The target is the RNAP delta factor from Clostridiales Family XVII. Incertae Sedis, possibly a single domain of it.

Target sequence: MQVTDAAYEVLKEHGQPMEVQDLLDETLRKLGQDREARQVARIYTEINLDVRFQYRGNSMWGLKEWLPKSVAKGSTGRSGGYDDEENGDVEEDEG

Starting antibody Fv, numbered sequentially along each chain: VH: QVQLQESGGDLVKPGGSLRLSCAASGFTFSSYSMNWVRQAPGKGLEWLSSIRHKSDRTNYADSVKGRFTISRDNAKNSLYLQMNSLRAEDTAVYYCARPRSPYSPSTPFEYWGQGTLVTVSS VL: QSALTQPPSASGSPGQSVTISCTGTSSDIGAWHFLSWYQQHPGKAPKLMIYEASKRASGVPDRFSGSKSGNTASLTVSGLQAEDEADYFCSSYTLLSGYVFGGGTKLTVL

Backbone model:
Amino acid sequence: MQVTDAAYEVLKEHGQPMEVQDLLDETLRKLGQDREARQVARIYTEINLDVRFQYRGNSMWGLKEWLPKSVAKGSTGRSGGYDDEENGDVEEDEG
Amino acid sequence: QVQLQESGGDLVKPGGSLRLSCAASGFTFSSYSMNWVRQAPGKGLEWLSSIRHKSDRTNYADSVKGRFTISRDNAKNSLYLQMNSLRAEDTAVYYCARPRSPYSPSTPFEYWGQGTLVTVSS
Amino acid sequence: QSALTQPPSASGSPGQSVTISCTGTSSDIGAWHFLSWYQQHPGKAPKLMIYEASKRASGVPDRFSGSKSGNTASLTVSGLQAEDEADYFCSSYTLLSGYVFGGGTKLTVL
Repeated sequence: MQVTDAAYEVLKEHGQPMEVQDLLDETLRKLGQDREARQVARIYTEINLDVRFQYRGNSMWGLKEWLPKSVAKGSTGRSGGYDDEENGDVEEDEG
Repeated sequence: QVQLQESGGDLVKPGGSLRLSCAASGFTFSSYSMNWVRQAPGKGLEWLSSIRHKSDRTNYADSVKGRFTISRDNAKNSLYLQMNSLRAEDTAVYYCARPRSPYSPSTPFEYWGQGTLVTVSS
Repeated sequence: QSALTQPPSASGSPGQSVTISCTGTSSDIGAWHFLSWYQQHPGKAPKLMIYEASKRASGVPDRFSGSKSGNTASLTVSGLQAEDEADYFCSSYTLLSGYVFGGGTKLTVL
């Protein structure tokens, strides 16, 4: 199982944003792996690079699919524009 | 307004024990992870331990693991550090610190107490 | 143990800008979500200045700014004032081990 597929399943099953430590713990559990520094760093790096995940600020992560499509797309047609919002400045209920 | 007040710092002999307290007010204590950080005289900051809002997760720096125990009492808005097997290198000012955001134990420390001095000397 | 490396000192004249660096040697600094800066005056508790590498904490003047490039974060103090003379610490949250602090930089205003 790919690391990011496991993390995606964890968030999908949780149904709402997770604090980073909870997300990492559940991802490691689903992978059957111990909490080791190299694996933790790898998982976090891969989550940050995967377009399915959205950093919500204040150590919270969610799925990009949970954002309204018109908000996530933006008027420029560049979905990458919403990567700037991963700094956590947008309230969750602005959708 | 948010206030954190440490107490319990004292002079103690090597091998001794000491319990520090941190009284919190001006915020919903039970919504925040809490932390202990120390600073030896003339030295930098060293994070020691954290405890989540429901006490369901604790973490310790390697330098104190097995000797120090963090705990909290949400009904009393109080954080504690039980320090056992004290050594000379544990001499420091001890701060309690609150992260900037509720339910987010990984955010930096927005509020600090003024510290309590622990001296470990024969 | 992973370390955040800071120069031990920095200096500048009033009105100038000074930049203090913080270089990570651990895998956790690369995300920048956990990188912060604290100011500490002698005898006082630290004060949070910058969080998430570049966001100012409440009440921090805009002459304090944070930036990042590669494995290095930077704190820039522009329009340097006498009260900016203090120790400055970077910090990160290591996802395995908890928080870590850099060794600190003593900023002197000449």

All structures and outcomes here are computed, and none has been measured.

Round 1 makes the edit light Ala31Asp, in CDR-L1, and ranks lower than the starting design, which serves as the reference. The alanine only grazes target Tyr44 and Asn48, and the aspartate variant has no reliable placement on the target. With so little contact to lose, the likely cost is putting a charge beside an uncharged helix surface.

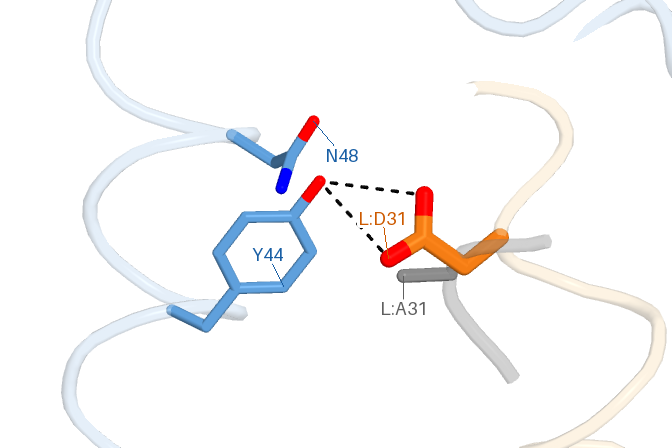
Light Ala31Asp near target Tyr44 and Asn48, with the old side chain in gray, the new one in orange and target residues in blue. The close-ups each come from a single predicted structure, whose polar contacts are dashed; only those that persist from model to model count as bonds in the text.

In round 2, light Phe34Tyr comes out behind in the prediction. This CDR-L1 phenylalanine rests against target Val20 and Tyr44, whereas the tyrosine leaves the complex uncertain. A snug, nonpolar site may have neither room nor a partner for the added hydroxyl.

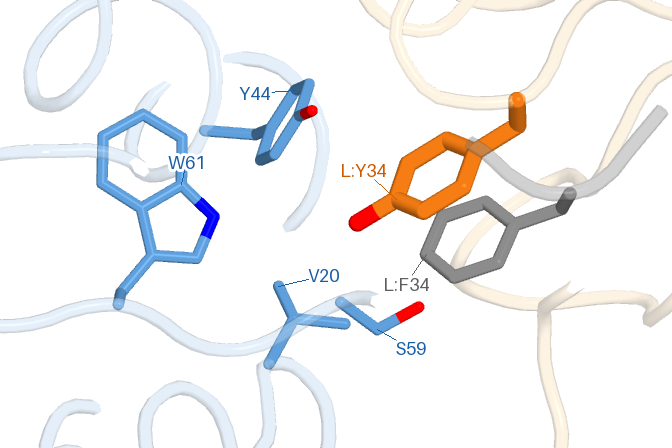
Light Phe34Tyr with target Val20, Tyr44, Ser59 and Trp61.

Round 3 pairs heavy Arg57Tyr with heavy Ser104Asn and ranks lower. Arg57, in CDR-H2, lies along target Gln21, hydrogen bonds to it and forms a salt bridge with Asp25, despite the like charge of target Arg35 nearby. Ser104, in CDR-H3, hydrogen bonds to the backbone of target Asn58. The variant finds no dependable pose, and either edit could be responsible.

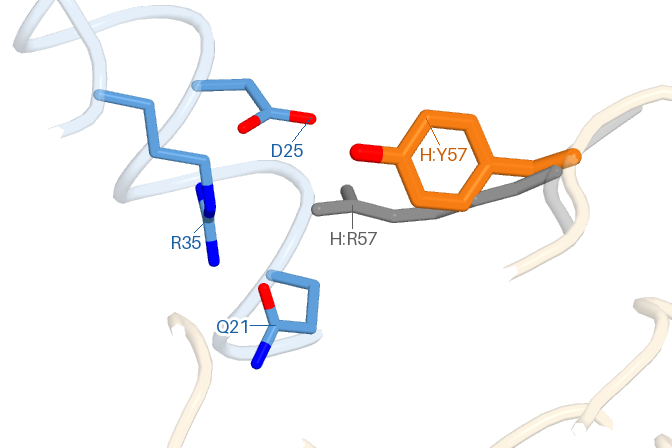
Heavy Arg57Tyr laid onto the reference pose, with target Gln21, Asp25 and Arg35.

Heavy Arg57Tyr returns in round 4 alongside heavy Arg100Tyr, and the pair comes out behind. Arg100, in CDR-H3, hydrogen bonds to target Asn58. Two flexible, positive side chains become rigid, neutral ones against an acidic target, which may explain why no convincing complex forms. Their effects cannot be separated here.

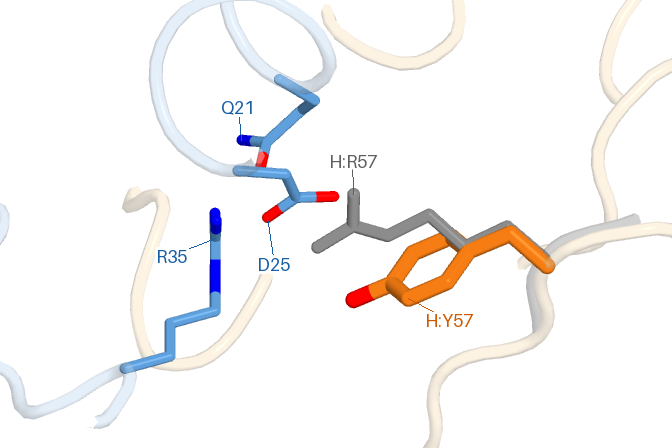
Heavy Arg57Tyr overlaid on the reference pose, beside target Gln21, Asp25 and Arg35.

Round 5, heavy Arg52Lys with light Glu52Arg, ranks below the reference. Heavy Arg52 in CDR-H2 forms a salt bridge with target Asp22, while light Glu52 in CDR-L2 hydrogen bonds to target Tyr55 and the Asn58 backbone. The variant's pose is unresolved. Lysine keeps the charge but changes the geometry, and arginine cannot accept hydrogen bonds as glutamate does, so both edits are suspects.

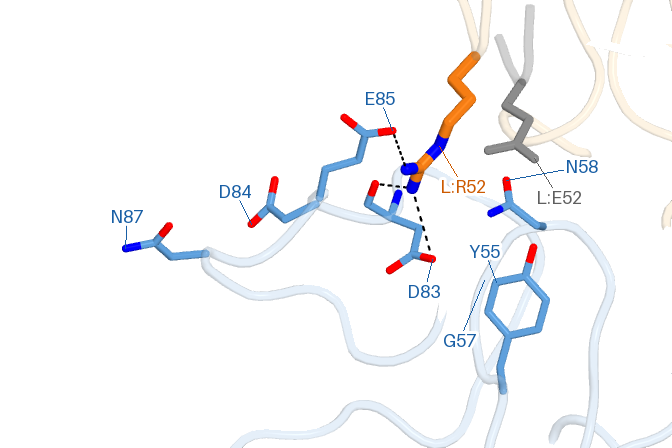
Light Glu52Arg with target Tyr55, Gly57, Asn58 and Glu85 among the surrounding residues.

Round 6 combines heavy Thr107Asp with light Ala31Tyr and comes out ahead in the prediction. Where the alanine hardly reached, Tyr31 lies against target Tyr44 and Asn48 and hydrogen bonds to Thr45. The pose shifts, and light Trp32 gains contact with target Tyr55. In CDR-H3, Asp107 only brushes target Asn58 and Ser59, giving up the threonine's packing on Asn58. The contacts point to the tyrosine as the source of the gain, though the edits are not tested apart. Both carry forward into the new reference.

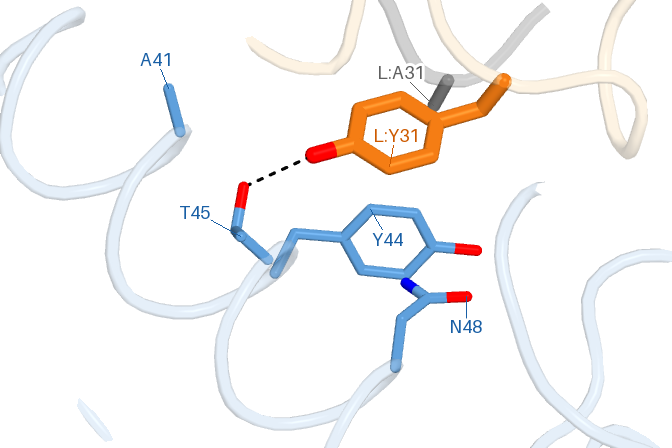
Light Ala31Tyr with target Ala41, Tyr44, Thr45 and Asn48.

With heavy Asp107Trp and light Ala53Met, round 7 ranks far lower. Asp107 is at the fringe of target Asn58 and Ser59, and Ala53 in CDR-L2 has no lasting target contact. No trustworthy pose emerges. Lost contacts explain little here; crowding by either larger side chain is a possibility.

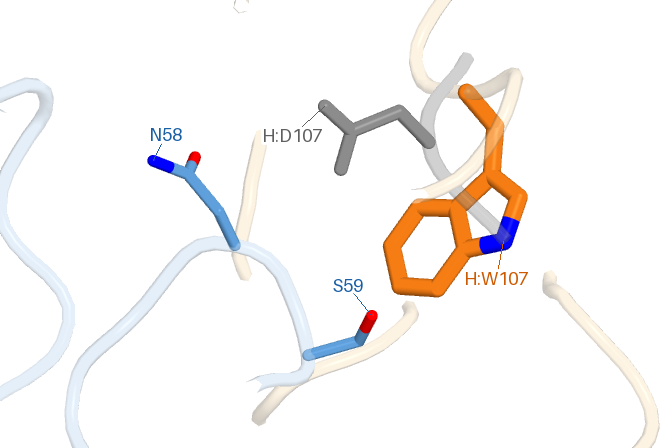
Heavy Asp107Trp beside target Asn58 and Ser59.

Heavy Ser106Tyr, in round 8, comes out far behind. The CDR-H3 serine hydrogen bonds to target Glu19, and with tyrosine the antibody cannot be placed reliably. Tyrosine also offers a hydroxyl, but at the end of a large ring that probably does not fit this close to the target.

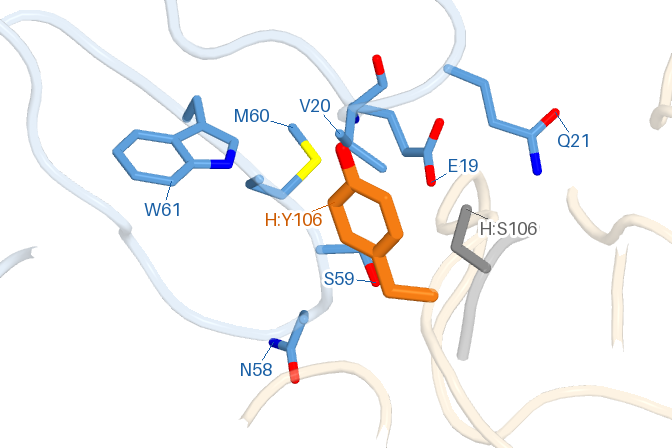
Heavy Ser106Tyr laid onto the reference pose, with target Glu19 to Gln21 and Asn58 to Trp61.

Round 9 tries heavy Arg100Leu with light Tyr31Asp and ranks far below the reference, without a settled pose. Leucine cannot supply the arginine's hydrogen bond to target Asn58, and aspartate removes the ring that covers target Tyr44 and Asn48 and reaches Thr45. The result agrees with round 1 on aspartate at light 31, but does not isolate it.

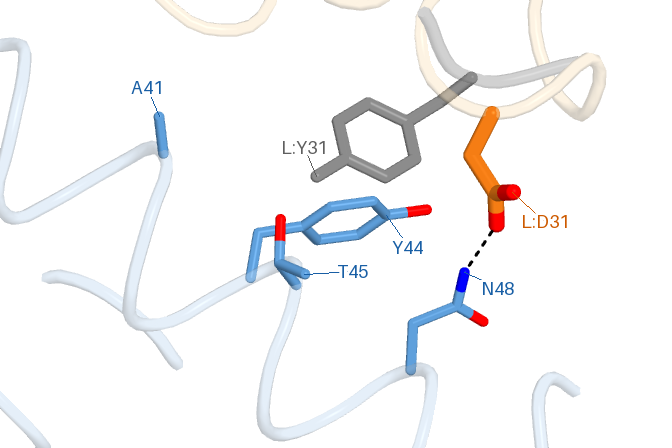
Light Tyr31Asp with target Ala41, Tyr44, Thr45 and Asn48.

Round 10 tests heavy Arg57Tyr alone, and it falls far behind in the prediction. The arginine's hydrogen bond to target Gln21 and salt bridge with Asp25 give way to an uncertain complex. Pairing with Asp25 appears to outweigh any repulsion from target Arg35. This edit may also account for much of the loss in rounds 3 and 4.

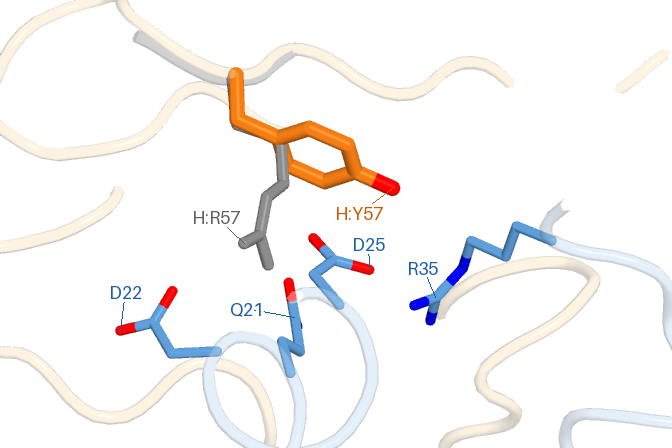
Heavy Arg57Tyr superposed on the reference pose, with target Gln21, Asp22, Asp25 and Arg35.

On its own in round 11, heavy Arg100Leu ranks lower. The hydrogen bond to target Asn58 disappears, and the leucine makes no stable contact in its place. The drop is smaller than in round 9, which suggests that light Tyr31Asp adds a cost of its own there.

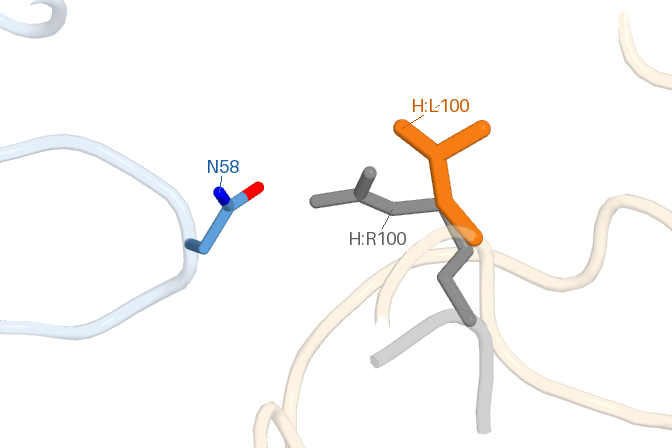
Heavy Arg100Leu near target Asn58.

Round 12 makes the edit heavy Ser106His and comes out far behind. Histidine could in principle take over the serine's hydrogen bond to target Glu19, yet the variant has no credible pose. Taken with tyrosine, this suggests that the position needs a small side chain, and that polarity alone is not enough.

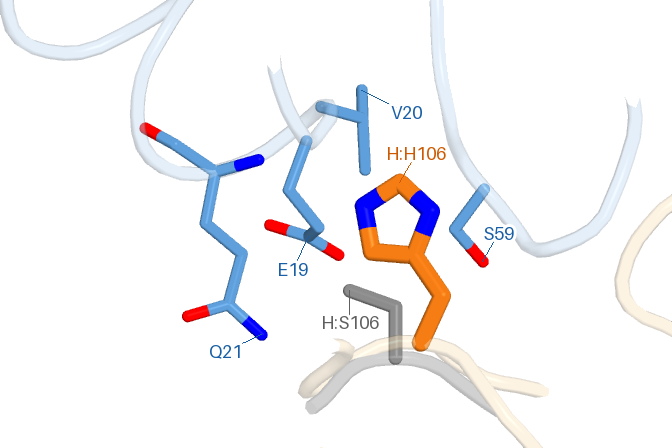
Heavy Ser106His laid onto the reference pose, with target Glu19, Val20, Gln21 and Ser59.

In round 13, heavy Asp107Val ranks far higher. Valine packs against target Asn58, where the aspartate scarcely met Asn58 and Ser59. The pose shifts and heavy Ser104 loses its hydrogen bond to the Asn58 backbone, so that bond seems dispensable. Valine has the branched shape of the original threonine and removes a negative charge facing an acidic protein, and either feature may help. This variant becomes the reference.

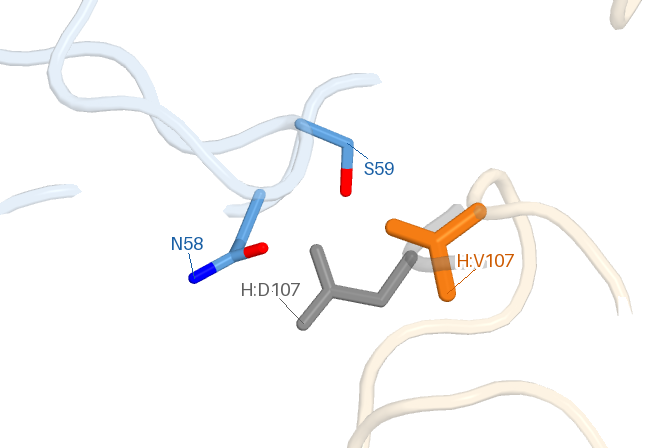
Heavy Asp107Val beside target Asn58 and Ser59.

Round 14 joins light Tyr31Phe to light Leu96Gly and comes out far behind the new reference. Phe31 keeps none of the tyrosine's contacts with target Tyr44, Thr45 and Asn48. In CDR-L3, Leu96 sits against target Ala37 and Val40, while glycine only skims Ala37. As the pose shifts, light Phe34, Tyr93 and Leu95 lose their packing on target Val20, Gln21 and Val40 respectively, and the restored bond from heavy Ser104 to the Asn58 backbone does not compensate. The missing hydroxyl, the missing leucine or both could be loosening the light chain's fit.

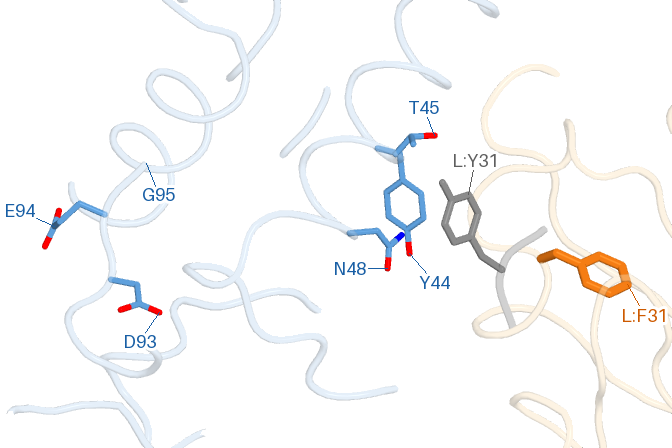
Light Tyr31Phe with target Tyr44, Thr45, Asn48 and the tail residues Asp93 to Gly95.

Heavy Arg57Asn and light Ile29Leu together rank far lower in round 15. Shorter and neutral, Asn57 loses the arginine's links to target Gln21 and Asp25. Light 29, in CDR-L1, has no persistent target contact before or after. The pose shifts, bringing light Leu95 against target Leu24. The loss at heavy 57 is the likelier cause, given round 10, although an indirect effect of Leu29 remains possible.

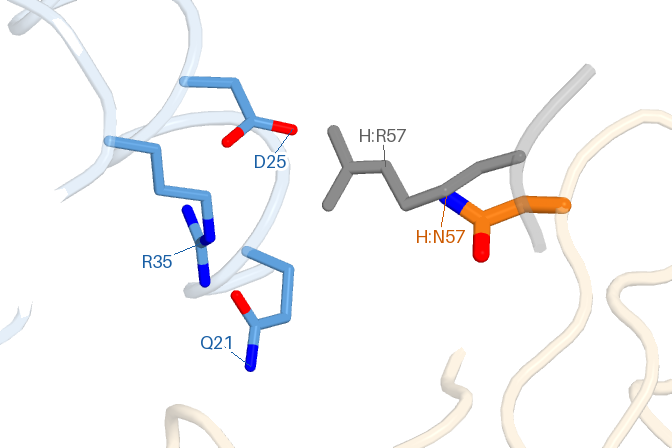
Heavy Arg57Asn with target Gln21, Asp25 and Arg35.

Round 16, light Leu95Ser, ends far behind in the prediction. This CDR-L3 leucine nestles against target Val40 and Tyr44, and its backbone hydrogen bonds to target Arg35. With serine the pose is undetermined. The backbone bond remains chemically possible, so the loss of nonpolar packing is the probable cause.

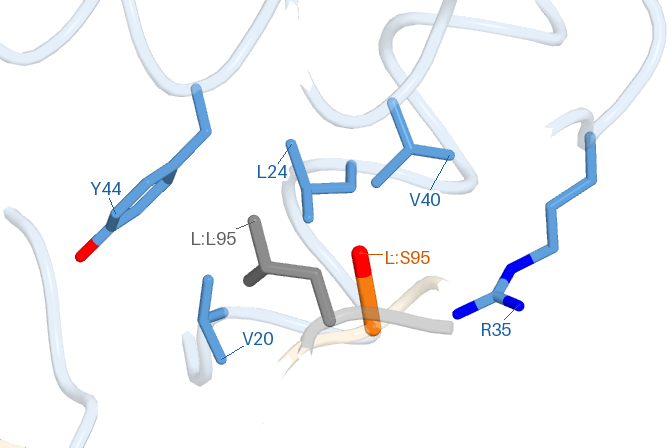
Light Leu95Ser overlaid on the reference pose, with target Val20, Leu24, Arg35, Val40 and Tyr44.

Light Leu95Val ranks far lower in round 17, and likewise yields no reliable complex. Valine is hydrophobic, but it is shorter and branches next to the backbone. Filling the space by target Val40 and Tyr44 seems to require leucine's reach and shape.

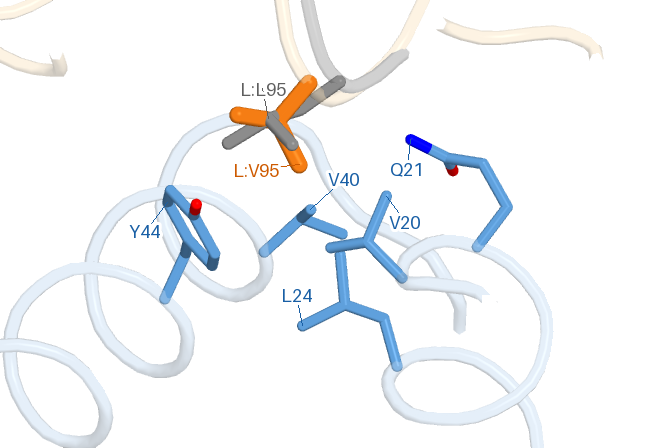
Light Leu95Val with target Val20, Gln21, Leu24, Val40 and Tyr44.

The best design is the reference from round 13, which differs from the start by light Ala31Tyr and heavy Thr107Val. It ranks far higher than the start, and its predicted interface is moderately confident.

Final sequence: VH: QVQLQESGGDLVKPGGSLRLSCAASGFTFSSYSMNWVRQAPGKGLEWLSSIRHKSDRTNYADSVKGRFTISRDNAKNSLYLQMNSLRAEDTAVYYCARPRSPYSPSVPFEYWGQGTLVTVSS VL: QSALTQPPSASGSPGQSVTISCTGTSSDIGYWHFLSWYQQHPGKAPKLMIYEASKRASGVPDRFSGSKSGNTASLTVSGLQAEDEADYFCSSYTLLSGYVFGGGTKLTVL

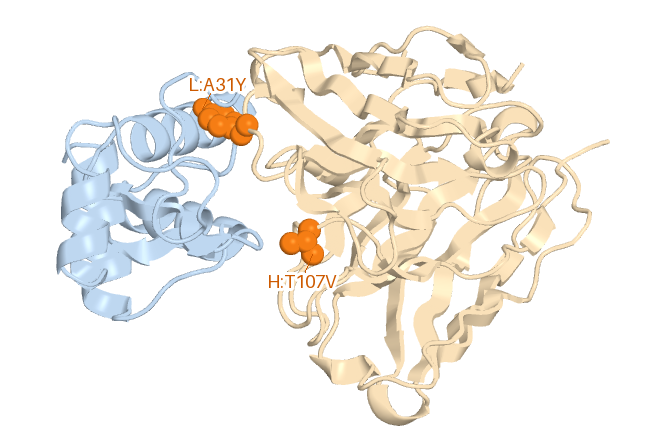
The final complex, with the target in pale blue, the binder in pale orange and the side chains that differ from the start as orange spheres.

The predictions favor a light chain that covers the target's nonpolar surface with well-fitted side chains: Phe34 on Val20 and Tyr44, Leu95 on Val40 and Tyr44, and Tyr31 on Tyr44 and Asn48 with a hydrogen bond to Thr45. Light Leu96 adds packing on Ala37 and Val40, Trp32, His33 and Glu52 gather around target Tyr55, and Tyr93 holds target Gln21, though none of these is edited alone.

On the heavy chain, the predictions favor polar partners for the target's acidic patch: Arg57 for Asp25 and Gln21, a small Ser106 for Glu19 and, on weaker evidence, Arg52 for Asp22. Target Asn58 is best served by a hydrogen bond from Arg100 and a compact, uncharged Val107. They disfavor aspartate at light 31, a hydroxyl on light Phe34, shorter side chains at light 95, rings at heavy 106, and neutral replacements for heavy Arg57 or Arg100.